Point mutations in a minibinder against a DUF86 domain-containing protein

The starting design is a 73-residue minibinder that lays two helices against a DUF86 domain-containing protein from Euryarchaeota.

Target sequence: MVLADKEVMSTLISELNNAMDALNDIISEGETEFMANRHLRGSAKYHFLVAIESVLDLSNHLITQNKWRLPENYADIFLVISENGIIKKEEAEHLGEMARFRNRLVHQYWKVDDAIIWEILVNDRLDITNYADKILDFLKTPFY

Starting binder sequence: HLTTREQLSALYQELADAILQKEAEGKPSKEANELLELFFKKMAQAGSDGDEAVERFAKEAVEIAEQILRALQ

Modelled complex:
């Protein structure tokens, strides 16, 4: 049986959903407005960080509650999740690249290319919610 | 000769095992589990930041481990 605190999970899912709503609103403005408006770009960076951190915290909670192995870094967190049968290795490697991008935003905030941010928002943001859904689906599968 | 990362992984596992032992004795500790999660989060951040950050965390890790062991008493 996989252990998780329901209140912790609910709080993190709520934070993720709020961040994703904000990202969806920003994407609805379109690329031209995004590139022209520094406030949209700043908001996108912030909410993307919140979204990634929310799924990292979901993963951290699950790993520590079940006493799985200590990851070497943020990207390795998704490999630990994959080793325990929740996602495929290929998905874990993809999410690991997103965690590395999160580290760039934290340490090199002003140097991150805005076109790259837009591309990730449009093409990759749903990978975050898809991952969270897989965590939640796995927790609904009890084993005897 | 263990690297710092290997020492941290071994320490984490020892702490996790101690927590599980207390749970098996009917003495679960929410505080100990929260501290283990803190250890985990700081290691994941340090590992992402590089070897120098891991070395700095190793010093802090001992203090977190002591807090866990106290919470299990």

The site consists of a target loop, K67 to N73, and the helical surface around it. Binder residues A16, I19 and L20 of helix 1 and L36 of helix 2 gather around target K67, which also forms a hydrogen bond with binder N33. Binder Y12, F39, F40 and M43 meet target L70. Helix 2 also runs past target T64, H61, N60 and D57 on its way to target Y74 and H107. All structures and effects described here come from computation, and none was measured by experiment. Each mutant is compared with the parent sequence, meaning the best design up to that point, and all mutations are in the binder.

(1) L20->K is predicted to impair binding. In the parent sequence, this helix 1 leucine rests against target K67. The lysine finds no stable partner, and a backbone hydrogen bond between binder A44 and target Y74 also disappears. Leucine probably suits the hydrocarbon stem of the target's lysine better than a second positively charged side chain does. L20 is retained.

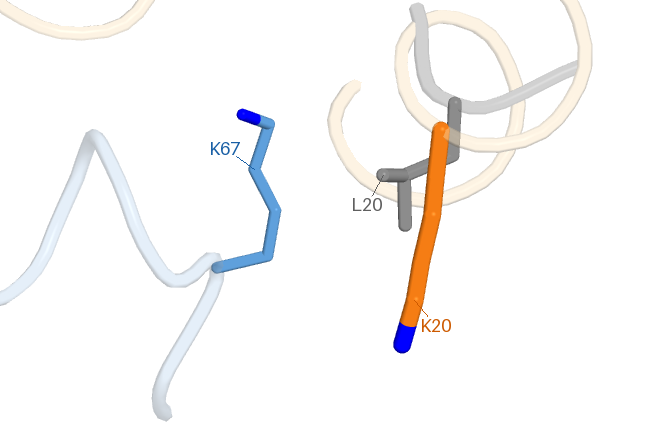
L20->K is shown beside target K67, with the old side chain in gray, the new one in orange and the target residue in blue. These views use one predicted model apiece and draw its polar contacts as dashes; a bond that most other predictions lack is treated as absent in the text.

(2) A16->W comes out far behind in the prediction. The helix 1 alanine touches target K67, and tryptophan reaches target T64 as well. However, binder I19, N33 and L36 all lose their contacts with K67. The large ring appears to crowd the space that holds this lysine, so the added contact comes at the expense of its neighbors.

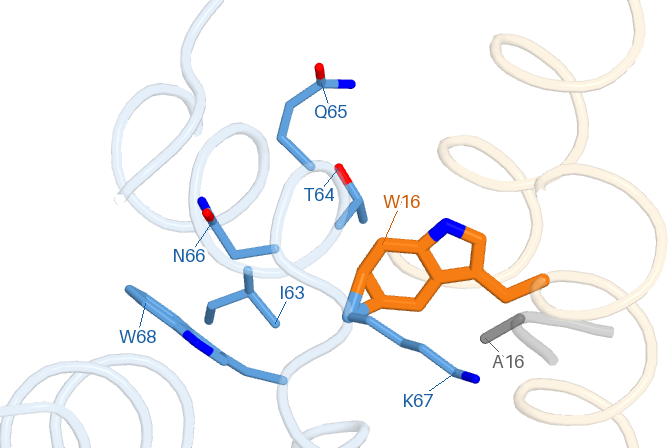
A16->W is shown with target residues I63 through W68.

(3) E37->M leaves predicted binding about the same. The helix 2 glutamate lies against target H61 and T64, whereas methionine lies against N60 and T64. Elsewhere, binder M43 gains a contact with target E72, and binder Q45 loses its hydrogen bond to target R102. The gains and losses seem to cancel, and the parent sequence keeps E37.

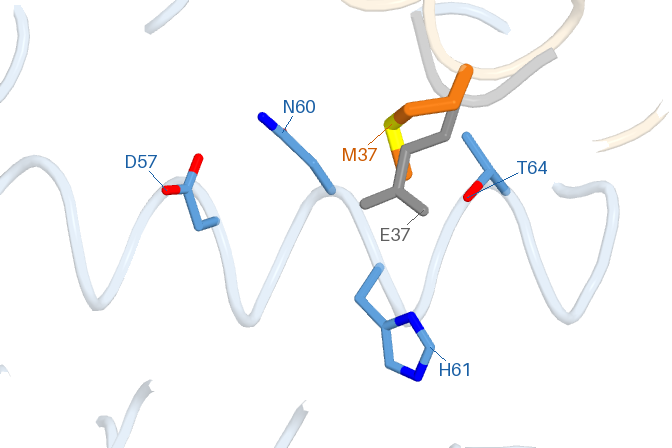
E37->M appears with target D57, N60, H61 and T64.

(4) Y12->W is predicted to improve binding. Tyrosine at this helix 1 position contacts target L70. Tryptophan keeps that contact, extends to target T64 and forms a hydrogen bond with the backbone of target W68. The indole plausibly fits because it offers both a broad nonpolar face and an NH donor for the loop backbone. Binder E37 also gains hydrogen bonds to target N60 and H61, and binder M43 reaches target E72, while binder F40 leaves target L70 and the backbone bond from binder A44 to target Y74 is lost. This mutant becomes the parent sequence.

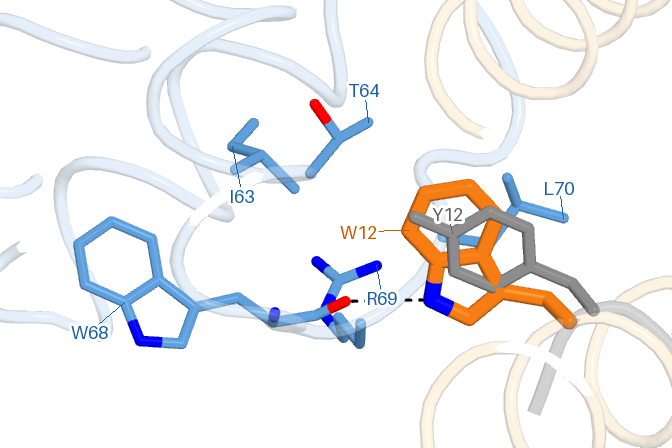
Y12->W is drawn with target I63, T64, W68, R69 and L70.

(5) E23->R is expected to reduce affinity sharply. This helix 1 position lies at the rim of the interface, where glutamate only grazes target K67 and arginine only grazes target L3. Such marginal contacts do not explain so large an effect. One possibility is that reversing the charge turns a longer-range attraction to K67 into repulsion.

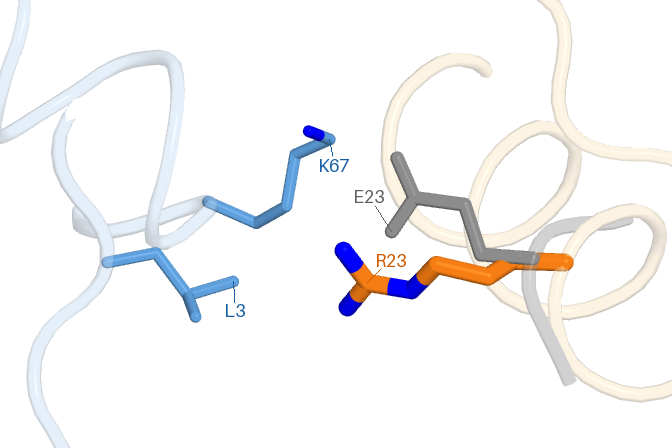
E23->R is shown with target L3 and K67.

(6) The I19->L mutant is predicted to bind much more weakly. Isoleucine in helix 1 sits against target K67, but leucine merely brushes target T64, and the binder shifts on the target. New contacts form, including a salt bridge from binder D17 to target K67. Meanwhile, binder N33 and L36 let go of K67, and binder E37 loses its backbone hydrogen bond to target N60. Since the two side chains are isomers, the result suggests that branching pattern matters here as well as hydrophobicity.

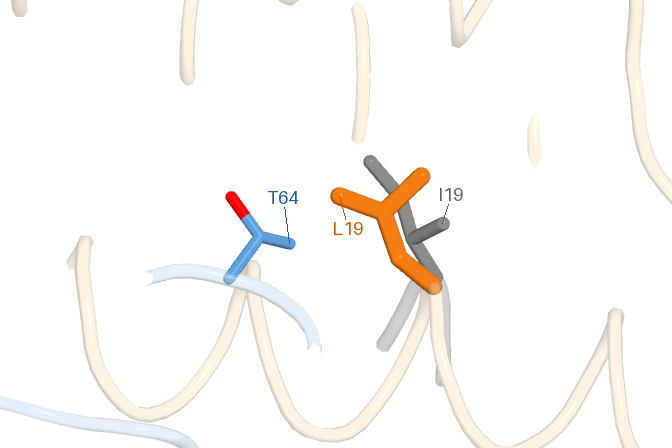
I19->L is shown near target T64, with the old binder superimposed on the new pose.

(7) S48->P is expected to hurt badly. The helix 2 serine touches target Y74 and forms a hydrogen bond with its backbone. With proline, the binder cannot be placed reliably on the target, so no new contacts can be described. Proline lacks both the hydroxyl and the backbone NH, and it may distort the helix in addition to removing the bond.

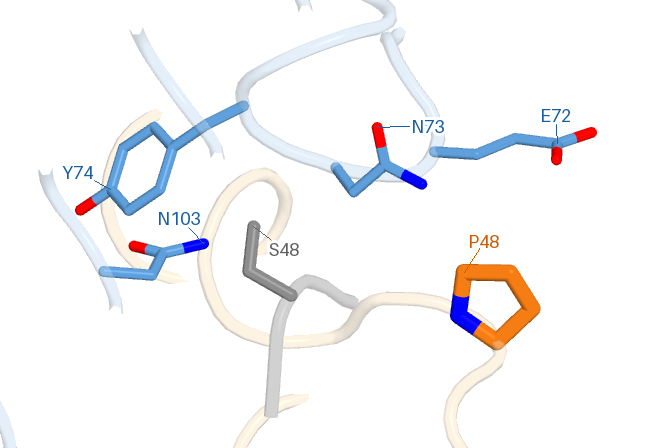
S48->P is overlaid on the earlier design's pose, beside target E72, N73, Y74 and N103.

(8) N33->S is predicted to impair binding severely. Asparagine in helix 2 makes a hydrogen bond to target K67, whereas serine has only faint contact with target T64 and Q65. Although serine is also polar, it is probably too short to reach the lysine's amino group.

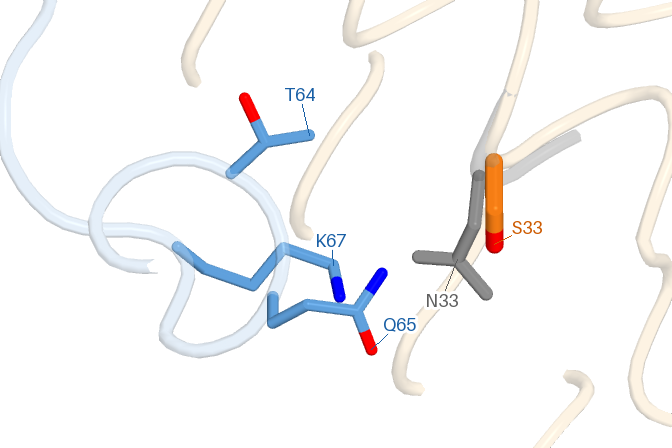
N33->S appears with target T64, Q65 and K67.

(9) N33->Y comes out behind the parent sequence in the prediction, by less than the serine mutant. Tyrosine preserves the hydrogen bond to target K67 and lies against target T64, Q65 and K67, but binder I19 and L36 lose touch with that lysine. Together, the two mutants suggest that position 33 needs enough reach to make the bond without the bulk to disturb its neighbors. N33 stays.

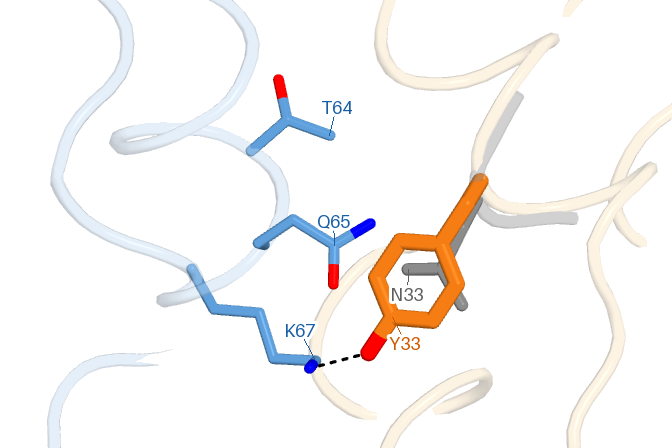
N33->Y appears with target T64, Q65 and K67.

(10) With E37->H, the binder is predicted to bind far more weakly. In the current parent sequence, E37 makes a backbone hydrogen bond to target N60, bonds to target H61 and touches target T64. Histidine is left with only a packing contact to N60. Methionine is tolerated here in the Y12 background, so lost charge may not be the whole cause. A rigid ring may fit less well than a flexible chain that keeps the T64 contact, or the hydrogen bonds that accompany W12 may make this position more demanding.

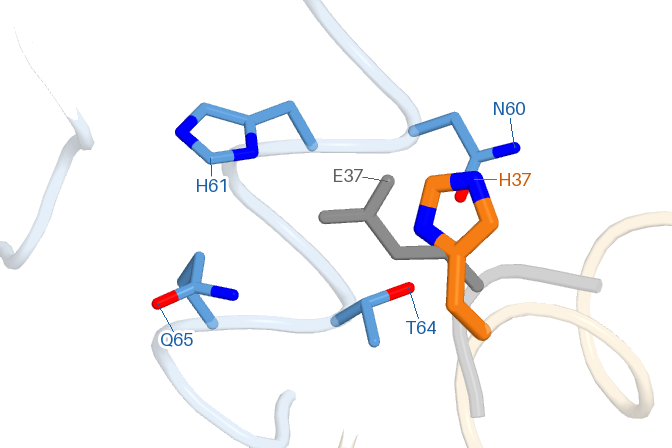
E37->H is drawn with target N60, H61, T64 and Q65.

(11) F40->A is expected to enhance affinity. The phenylalanine, in the middle of helix 2, contacts target N60, I63, P71 and I77, while alanine only skims target N60, T64 and L70. One helical turn away, binder A44 gains contacts with target N73 and I77. A plausible reading is that the ring, despite its contacts, keeps the helix from settling against the target. Whether the benefit depends on W12 is untested. The parent sequence now carries Y12->W/F40->A.

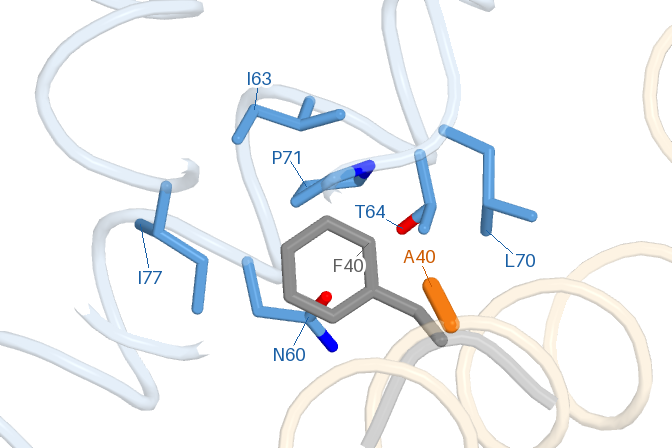
F40->A is shown among target N60, I63, T64, L70, P71 and I77.

(12) Q45->N comes out level with the parent sequence in the prediction. Glutamine at this helix 2 position now simply rests against target Y74. The shorter asparagine keeps that contact and adds a hydrogen bond to the same residue. The bond may do little more than replace bonds to water, and the mutation is not carried forward.

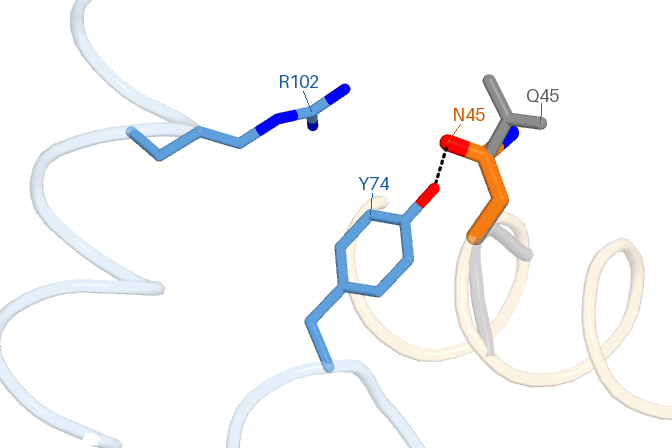
Q45->N is shown with target Y74 and R102.

(13) W12->K is expected to reduce affinity greatly. Lysine still contacts target L70, and it adds a hydrogen bond to that residue's backbone and a salt bridge to target E72. It gives up the tryptophan's contact with target T64 and its bond to the target W68 backbone. Among other changes, binder E23 gains a salt bridge to target K67, while binder A16, M43 and S48 lose packing against target K67, E72 and Y74, respectively. The new charge pairs apparently cannot make up for the fit of the indole.

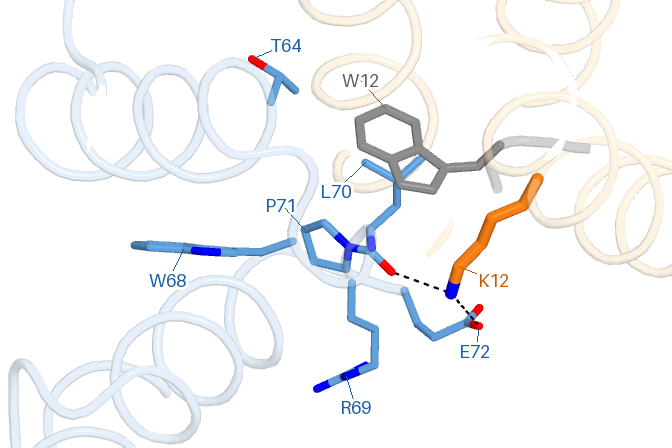
W12->K is drawn with target T64 and W68 through E72.

(14) Q45->M has no appreciable effect on predicted binding. Methionine leans on target Y74, as glutamine does. With glutamine, asparagine and methionine faring alike, the position appears to accept either a polar or a nonpolar side chain next to the tyrosine. Q45 is retained.

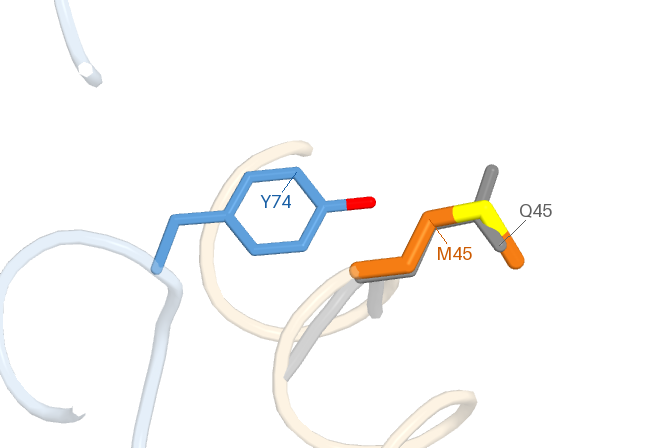
Q45->M is shown beside target Y74.

(15) K41->L is expected neither to help nor to hurt. The helix 2 lysine forms a salt bridge with target D57, which leucine exchanges for a contact with target N60. Either the bridge contributes little, as is common for charge pairs exposed to water, or the new contact offsets its loss. The parent sequence keeps K41.

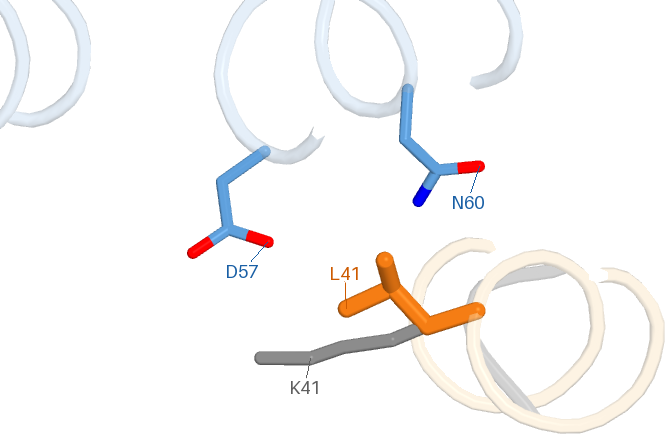
K41->L appears with target D57 and N60.

(16) The F39->L mutant is predicted to bind about as tightly as the parent sequence. Phenylalanine in helix 2 lies against target L70, which the smaller leucine scarcely reaches. The contact may be dispensable because binder W12 and M43 also cover L70. The mutation is not adopted.

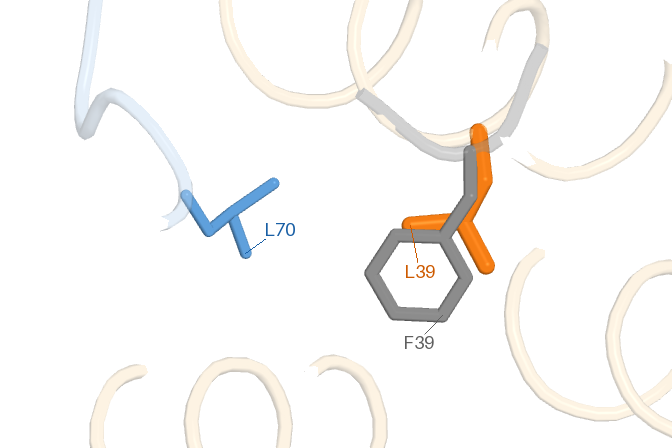
F39->L is shown beside target L70.

(17) W12->M comes out far behind in the prediction. Methionine keeps the contact with target L70 but loses target T64 and the hydrogen bond to the target W68 backbone. Binder F39 and M43 also part from L70, and binder A16 from target K67. New polar contacts from binder S9, E23 and S48 to target E72, K67 and N103, respectively, do not compensate. Tyrosine, lysine and methionine all touch L70, so the advantage of tryptophan probably lies in reaching T64 and the W68 backbone at the same time.

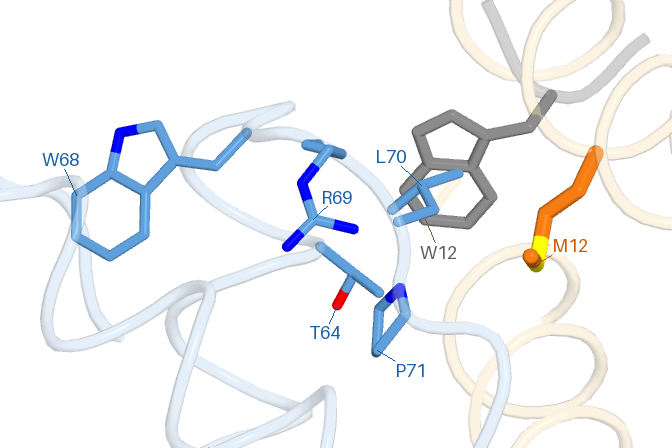
W12->M is drawn with target T64 and W68 through P71.

The best design overall is Y12->W/F40->A. It is predicted to bind much more tightly than the starting design, and its interface is modelled with confidence.

Final binder sequence: HLTTREQLSALWQELADAILQKEAEGKPSKEANELLELFAKKMAQAGSDGDEAVERFAKEAVEIAEQILRALQ

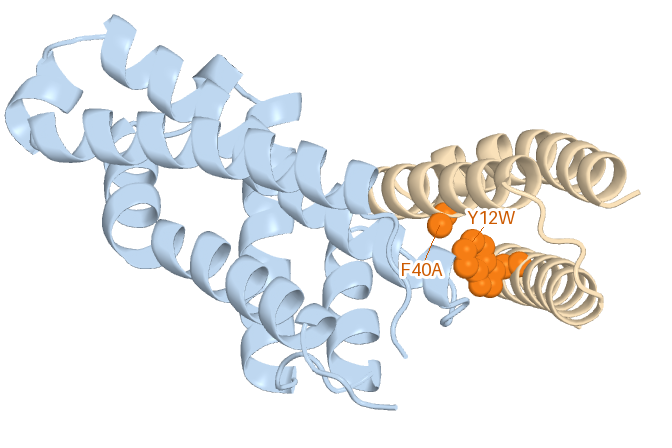
The final complex is shown with the target in pale blue, the binder in pale orange and the side chains from Y12->W/F40->A as orange spheres.

Against this target, the predictions favor a binder that fits closely around the loop carrying K67 and L70. At binder position 12, they favor tryptophan, which spans target T64 and L70 and bonds to the loop backbone. Around target K67, they favor a small A16, a beta-branched I19, a nonpolar L20 and a compact hydrogen-bonding N33, with binder L36 completing the enclosure and glutamate preferred to arginine at nearby position 23. Along helix 2, they favor a flexible side chain such as glutamate at 37, alanine over phenylalanine at 40, and serine at 48 to meet the backbone of target Y74. Binder R5, M43, A44 and D49 also contact the target in the final model, but like L36 they are untested.

Binder positions 39, 41 and 45 tolerate the substitutions tried, with no predicted gain. The predictions disfavor added bulk or positive charge around target K67, a reshaped side chain at 19, a shortened one at 33, histidine at 37, proline at 48, and flexible chains in place of W12. An added contact is not in itself a predicted improvement, so each mutation is best judged together with what its neighbors keep or lose.